The target was a glutaredoxin domain-containing protein from Methanomicrobiales.

Target sequence: MAEVIVYSQKEHPQCEELKGVLREQGVSYREINIHNPEAVIALKEQGCTALEPPVISVRSGNRIQNVLTNDDLFWDGTLIREAVLDLAGKTSSVIT

Starting nanobody (numbered sequentially along the chain): QVQLQESGGGLVQPGGSLRLSCSASGSGVSKLDFGWYRQALGKQRELVANIFVSGITAYIDSVKGRFTISRDNAKNMVYLQMNSLKPEDTAVYFCNARERSRSLGRERKEYWGQGTQVTVSS

In silico complex, binder last:
């Protein structure tokens, strides 16, 4: 079972839009403020120095499987729902 | 530096098909995200479809099911297959490429082609 972490910021429309789609897809996630020192360190260890929220990290145990940055999630300010759906399909263990 | 050149535009009847090609030259082309935009006379340029390095594709609603974006990294080509064309698809189509950001606060570098005209008319 993969763990999803959303690195976010308060009162941020793109973060709210992303979380909305994750909830629609039944993806469980943990949320941390992207500016928290722990978040900054964790993202740097993954090779991510972009601090523009949102960022999604996917883990299995201690292993990072994927990092989706704002560049992966948005194009011209529009959420790329296909990226979120792809992530949801890969991380969801929801079986009918 | 990356240069983009579109081709494949033309005049076609409604219901017809065209395949647009974007030839990319330069280093690091396989690491770029690409998009096709279009601009109809008197309107603002709008995104049509994009394709990420990951292979994820996305489309605006008006072209879903009719248009397919694809890439061939070995040939540095990006394609837009346009089927079931309608008069409202008439526009100049532009290829766009974007570098992925790796730096805090750094803007993504973008490249644009010159455009190719698509006209859908009976």
């Amino acid at each position: 079972m993969a763990e999803v972490i959303v690195y976010s910021q308060k009162e941020h429309p793109q973060c709210e839009e992303l979380k909305g789609v994750l909830r629609e897809q039944g993806v469980s996630y943990r949320e941390i403020n992207i500016h928290n020192p722990e978040a900054v360190i964790a993202l740097k260890e993954q090779g991510c120095t972009a601090l523009e929220p949102p960022v999604i990290s996917v883990r299995s145990g201690n292993r990072i499987q994927n990092v989706l940055t704002n560049d992966d999630l948005f194009w011209d300010g529009t959420l790329i729902r296909e990226a979120v759906l792809d992530l949801a399909g890969k991380t969801s263990s929801v079986i009918t | 530096q990356v240069q983009l050149q579109e081709s494949g535009g033309g005049l076609v009847q409604p219901g017809g098909s065209l395949r647009l090609s974007c030839s990319a030259s330069g280093s690091g082309v396989s690491k770029l995200d690409f998009g096709w935009y279009r601009q109809a006379l008197g309107k603002q340029r709008e995104l049509v479809a994009n394709i990420f390095v990951s292979g994820i594709t996305a489309y605006i609603d008006s072209v879903k099911g009719r248009f397919t974006i694809s890439r061939d990294n070995a040939k540095n080509m990006v394609y837009l297959q346009m089927n079931s064309l309608k008069p409202e698809d008439t526009a100049v189509y532009f290829c766009n490429a974007r570098e992925r950001s790796r730096s805090l606060g750094r803007e993504r570098k973008e490249y644009w082609g010159q455009g190719t005209q698509v006209t859908v008319s009976s």

All structures and binding effects described here were computed, not measured.

## Step 1: Position 98

The first swap was Arg98 to Lys in the nanobody's CDR3. The arginine lay against target Trp75 and formed a salt bridge with target Asp76. Predicted affinity rose, making this the running best. Lysine kept both interactions, while the nanobody's Arg100 and Ser101 gained contacts with target Asp71, so the smaller cation may have let the loop settle closer.

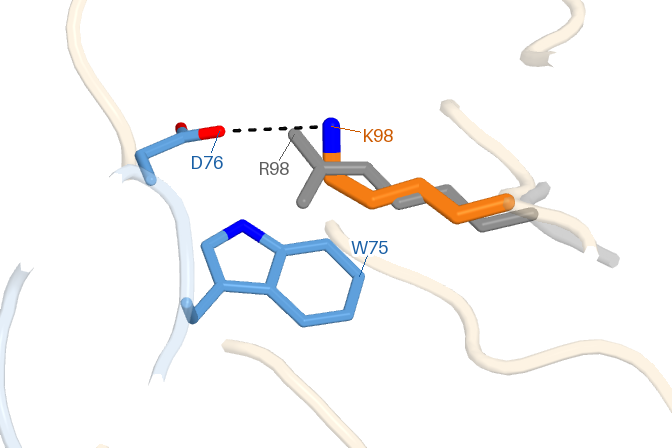
Arg98 to Lys, with the old side chain gray, the new one orange, and target Trp75 and Asp76 blue. Throughout, dashed lines are the polar contacts of just the one model drawn; the text follows the consensus of the predictions, so the two can differ.

## Step 2: Position 35

Gly35 to Asn replaced a CDR1 residue that only grazed target Trp75. The predicted effect was strongly negative. No reliable pose emerged, perhaps because a side chain here crowds the tryptophan.

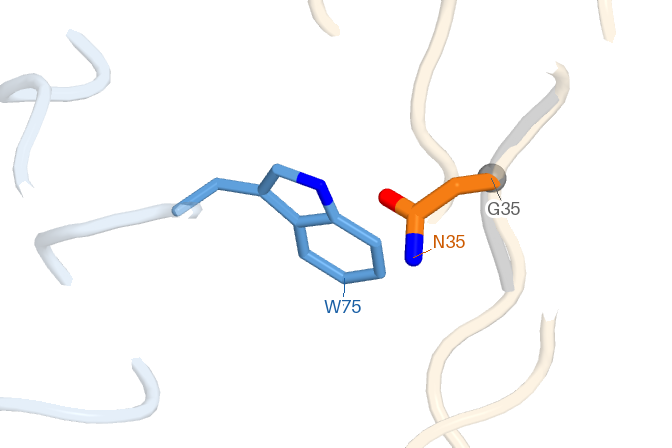
Gly35 to Asn, laid onto the earlier pose beside target Trp75.

## Step 3: Position 101

Ser101 to Asp altered a CDR3 residue that hydrogen-bonded to target Asp71 through backbone and side chain. Predicted affinity fell sharply. The pose shifted, leaving the aspartate brushing target Ile64 and Gln65. Repulsion from Asp71 was a likely cause.

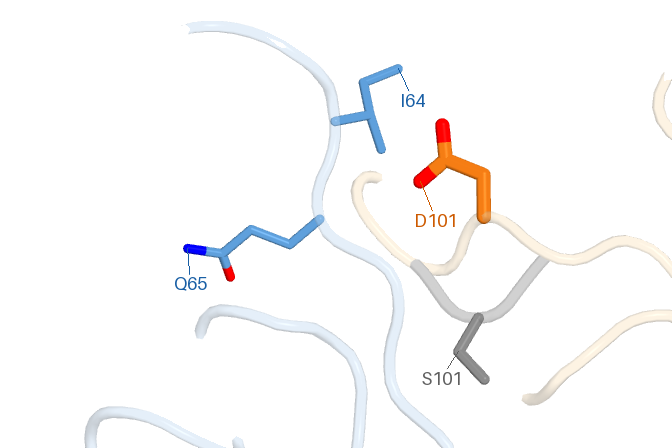
Ser101 to Asp near target Ile64 and Gln65, with the old binder laid onto the new pose.

## Step 4: Position 108

Arg108, a CDR3 residue packed and salt-bridged against target Asp71, was swapped to Lys. This was predicted to impair binding severely. Lysine retained both interactions, the nanobody's Arg100 lost its packing on Asp71, and its Arg102 gained a backbone hydrogen bond to target Thr49. These small changes did not explain so large a drop.

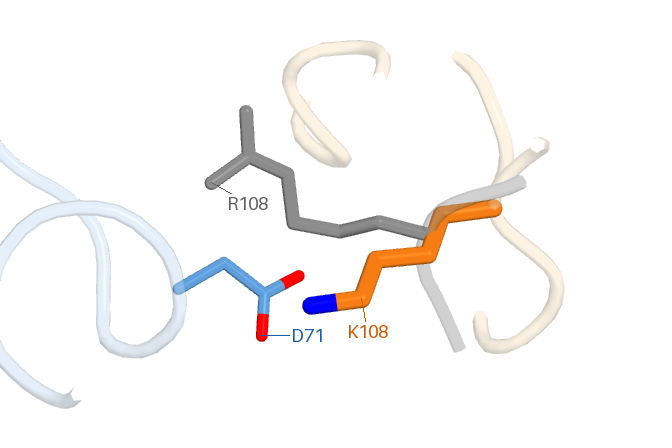
Arg108 to Lys at target Asp71, with the old binder laid onto the new pose.

## Step 5: Positions 96 and 100

Asn96 to Leu and Arg100 to Lys came together in CDR3. Asn96 skimmed target Trp75, while Arg100 rested on target Asp71 and salt-bridged Asp72. Predicted affinity held about level, and the running best stood. Leu96 remained peripheral. Lys100 kept the arginine's contacts and hydrogen-bonded to the Asp71 backbone, suggesting that either cation could serve.

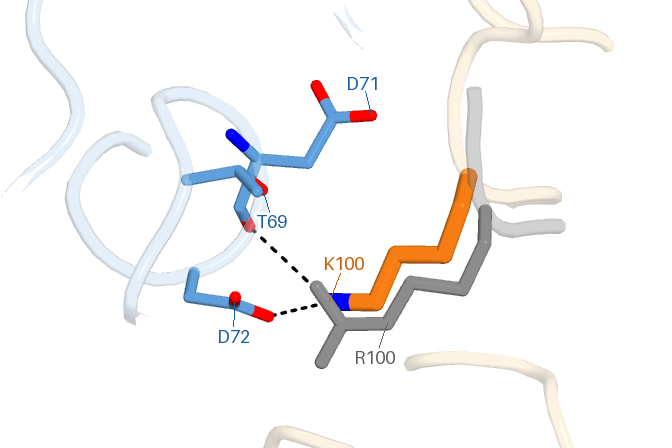
Arg100 to Lys beside target Thr69, Asp71 and Asp72.

## Step 6: Positions 33 and 35

Asp33 to Ser was paired with Gly35 to Gln in CDR1, where Asp33 packed against target Trp75 and Gly35 hardly reached it. The predicted effect was heavily negative, with no dependable pose. Either swap could have disturbed the fit around the tryptophan.

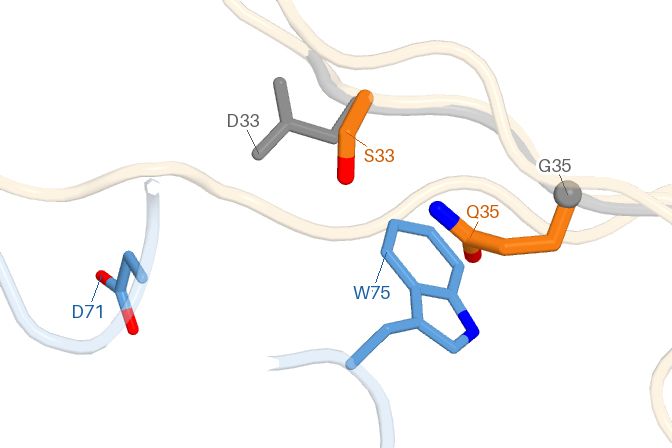
Asp33 to Ser and Gly35 to Gln, laid onto the earlier pose near target Asp71 and Trp75.

## Step 7: Position 96

Asn96 to Asp added a charge at the fringe of target Trp75. The predicted effect was neutral, and the swap was not kept. Aspartate made equally little contact, which probably explained the tolerance.

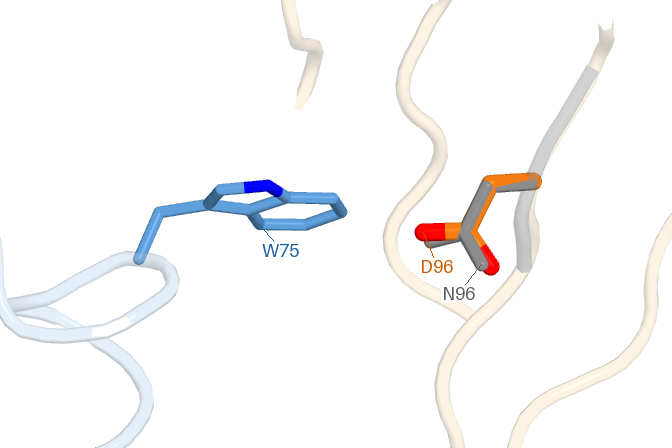
Asn96 to Asp near target Trp75.

## Step 8: Position 98

Lys98 to Leu removed the cation that lay on target Trp75 and paired with Asp76. Predicted affinity dropped steeply, and no credible pose was found. Leucine could offer packing but no salt bridge, so the charge appeared important.

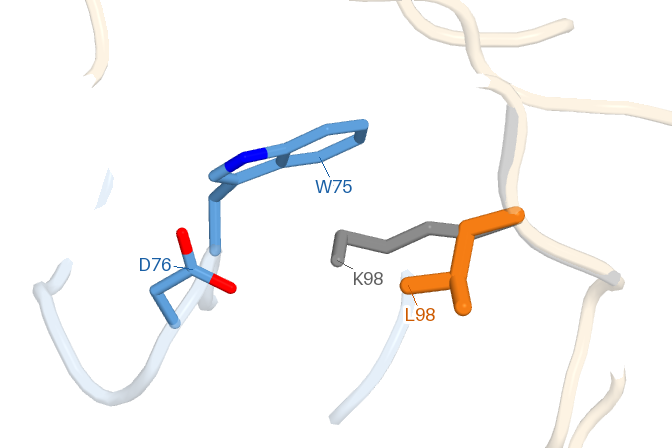
Lys98 to Leu, laid onto the earlier pose by target Trp75 and Asp76.

## Step 9: Position 35

Gly35 to Leu put a hydrophobic side chain where glycine had lightly touched target Trp75. The swap was predicted to impair binding greatly. The nanobody adopted another pose, with no lasting target contact from Leu35. As with Asn and Gln, lack of room seemed likely.

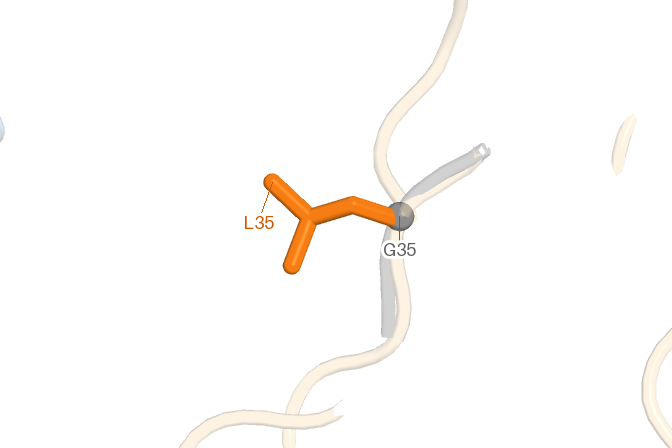
Gly35 to Leu, with the old binder laid onto the new pose and no target residue near enough to draw.

## Step 10: Positions 102 and 104

Arg102 to Thr and Leu104 to Ser were combined in CDR3. Arg102 had no persistent target contact, whereas Leu104 leaned on target Leu51 and Glu52. The pair was predicted to improve binding and entered the running best. Neither new residue held a steady contact, so the interface did not explain the gain, and neither swap could be credited alone.

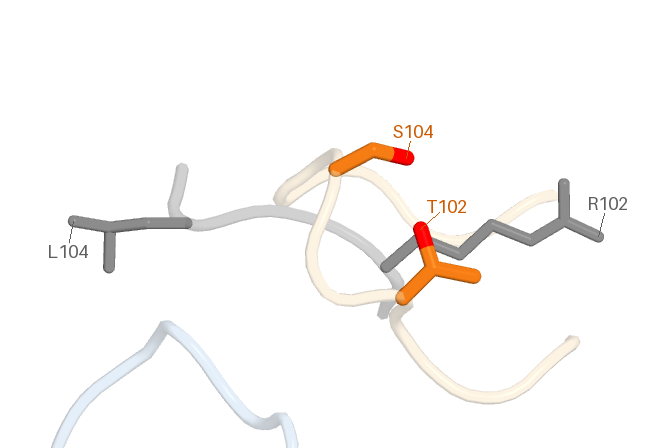
Arg102 to Thr and Leu104 to Ser, with the old binder laid onto the new pose and no target residue near enough to draw.

## Step 11: Position 33

Asp33 to Val changed a residue packed on target Trp75. Predicted affinity fell a long way, and no pose could be trusted. Branched, nonpolar valine may have fitted poorly in the aspartate's place.

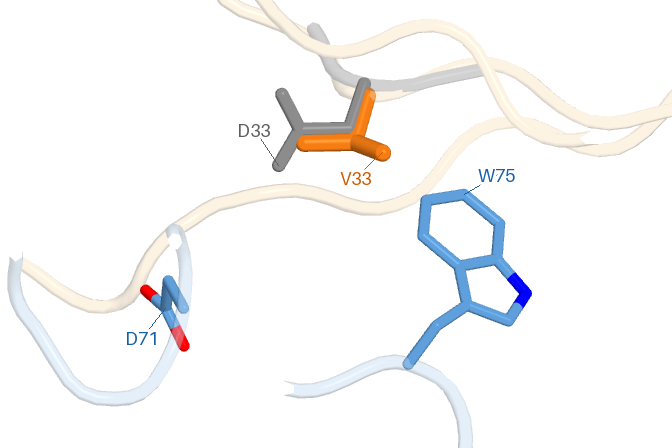
Asp33 to Val, laid onto the earlier pose near target Asp71 and Trp75.

## Step 12: Position 105

Gly105 to Leu enlarged a CDR3 residue with no steady hold on the target. Predicted binding was essentially unchanged, so glycine stayed. Leucine likewise found no partner. A salt bridge between nanobody Lys64 and target Glu82 disappeared at little apparent cost.

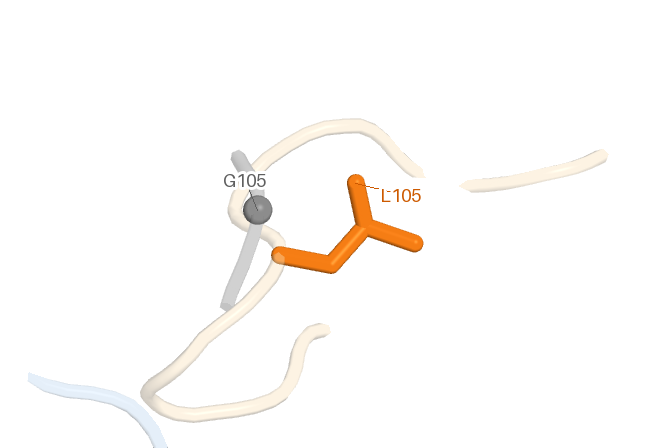
Gly105 to Leu, with no target residue near enough to draw.

## Step 13: Position 52

Phe52 to Asn replaced a CDR2 ring nestled against target Asp72, Trp75 and Ile80. The predicted effect was negative. Asparagine hydrogen-bonded to Asp72 but gave up the packing, and nanobody Ala58 lost touch with Ile80. A polar bond probably could not repay the lost hydrophobic contact.

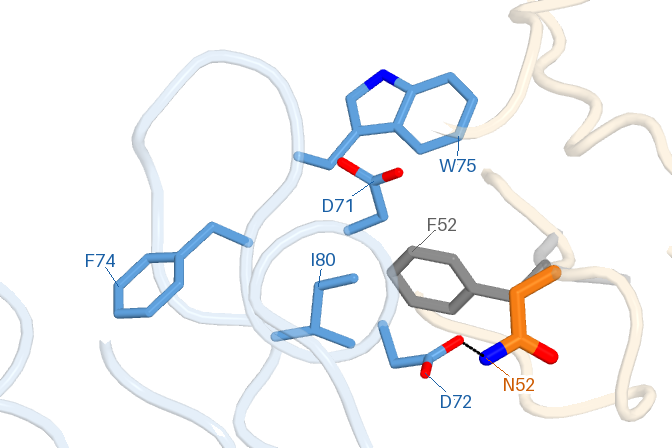
Phe52 to Asn among target Asp72, Trp75 and Ile80.

## Step 14: Positions 33 and 108

Asp33 to Gly accompanied Arg108 to Lys. The old residues packed on target Trp75 and Asp71 respectively, with Arg108 also forming a salt bridge. Predicted affinity fell. Gly33 scarcely reached Trp75, and Lys108 kept only the salt bridge. Nanobody Phe52 gained contacts with target Leu73 and Phe74, apparently too little to offset the lost packing.

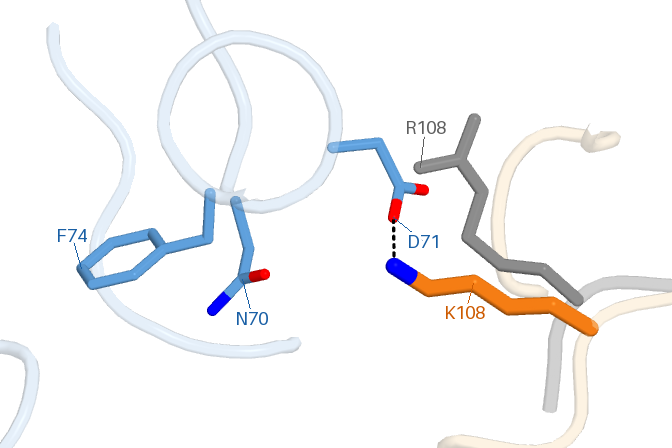
Arg108 to Lys beside target Asn70, Asp71 and Phe74.

## Step 15: Position 98

Lys98 to Asp reversed the charge that sat on target Trp75 and bridged to Asp76. This was predicted to impair binding badly, and no convincing pose formed. The swap presumably turned attraction to Asp76 into repulsion.

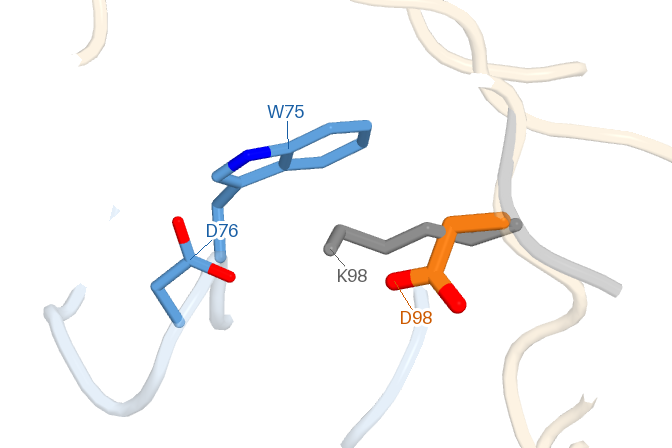
Lys98 to Asp, laid onto the earlier pose by target Trp75 and Asp76.

## Step 16: Positions 100 and 101

Arg100 to Ser and Ser101 to Arg exchanged two neighbors. Arg100 had packed on target Asp71 and salt-bridged Asp72, and Ser101 had hydrogen-bonded to Asp71. Predicted affinity plunged, with no reliable pose. Net charge was unchanged, so placement of the side chains probably mattered.

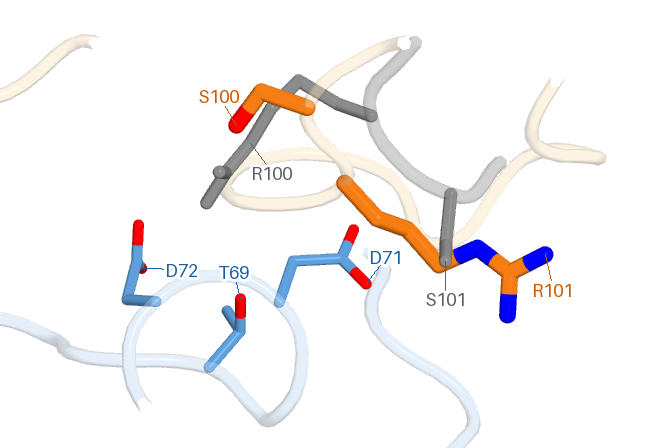
Arg100 to Ser and Ser101 to Arg, laid onto the earlier pose near target Thr69, Asp71 and Asp72.

## Step 17: Position 52

Phe52 to Leu revisited the ring lying against target Asp72, Trp75 and Ile80. The predicted effect was positive, and the variant became the running best. Unlike asparagine, leucine preserved that packing, and it may have fitted more comfortably than the ring. Nanobody Glu110 also no longer sat near the like-charged target Asp76, though that had happened with asparagine too.

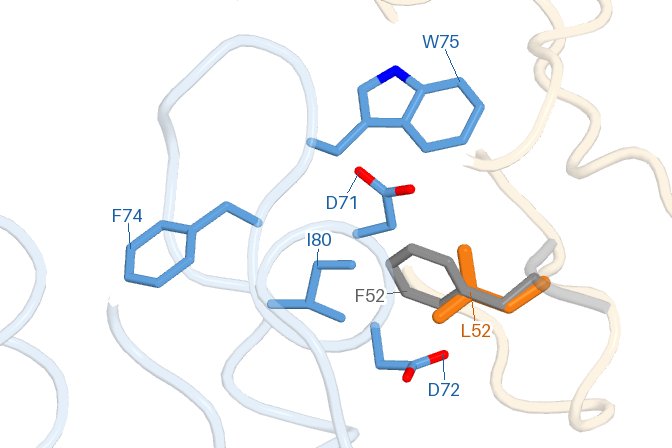
Phe52 to Leu among target Asp72, Trp75 and Ile80.

## Step 18: Position 33

Asp33 to Leu placed a larger, nonpolar residue where aspartate met target Trp75. Predicted affinity fell markedly. Leu33 packed on both Trp75 and Asp71, but nanobody Leu52 lost Trp75, Arg100 lost its packing on Asp71, and Ser101 lost a hydrogen bond there. The leucine seemed to displace more useful contacts.

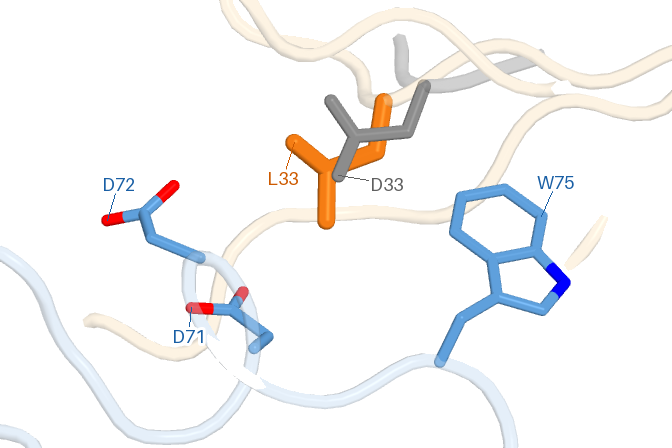
Asp33 to Leu beside target Asp71, Asp72 and Trp75.

## The resulting design

The best design overall came from step 17 and carried Arg98 to Lys, Arg102 to Thr, Leu104 to Ser and Phe52 to Leu. Its predicted affinity was far above the start's, with a confidently modelled interface.

Final sequence: QVQLQESGGGLVQPGGSLRLSCSASGSGVSKLDFGWYRQALGKQRELVANILVSGITAYIDSVKGRFTISRDNAKNMVYLQMNSLKPEDTAVYFCNAKERSTSSGRERKEYWGQGTQVTVSS

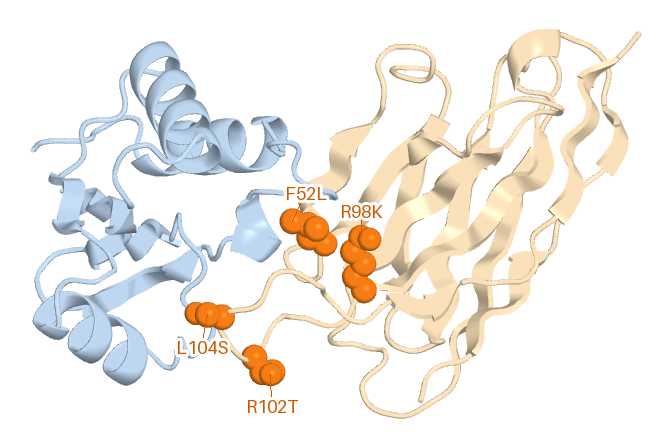
The final complex, with the target pale blue, the binder pale orange and the changed side chains as orange spheres.

The predictions favored a close fit around the target's loop residue Trp75, provided by nanobody Asp33, Tyr37, Leu47, Asn50, Leu52 and Lys98. Position 52 did best with a medium-sized hydrophobic side chain that also reached target Ile80. Nanobody Ile56 and Ala58, never varied, covered the helix around target Glu82.

They also favored well-placed partners for the target's aspartates: Lys98 and a Tyr37 hydrogen bond for Asp76, Arg or Lys at 100 for Asp72, and Ser101 and Arg108 for Asp71. Nanobody positions 96 and 105 tolerated the swaps tried. The predictions argued against adding a side chain at Gly35, replacing Asp33, removing the positive charge at 98, or putting an acid at 101 or Lys at 108.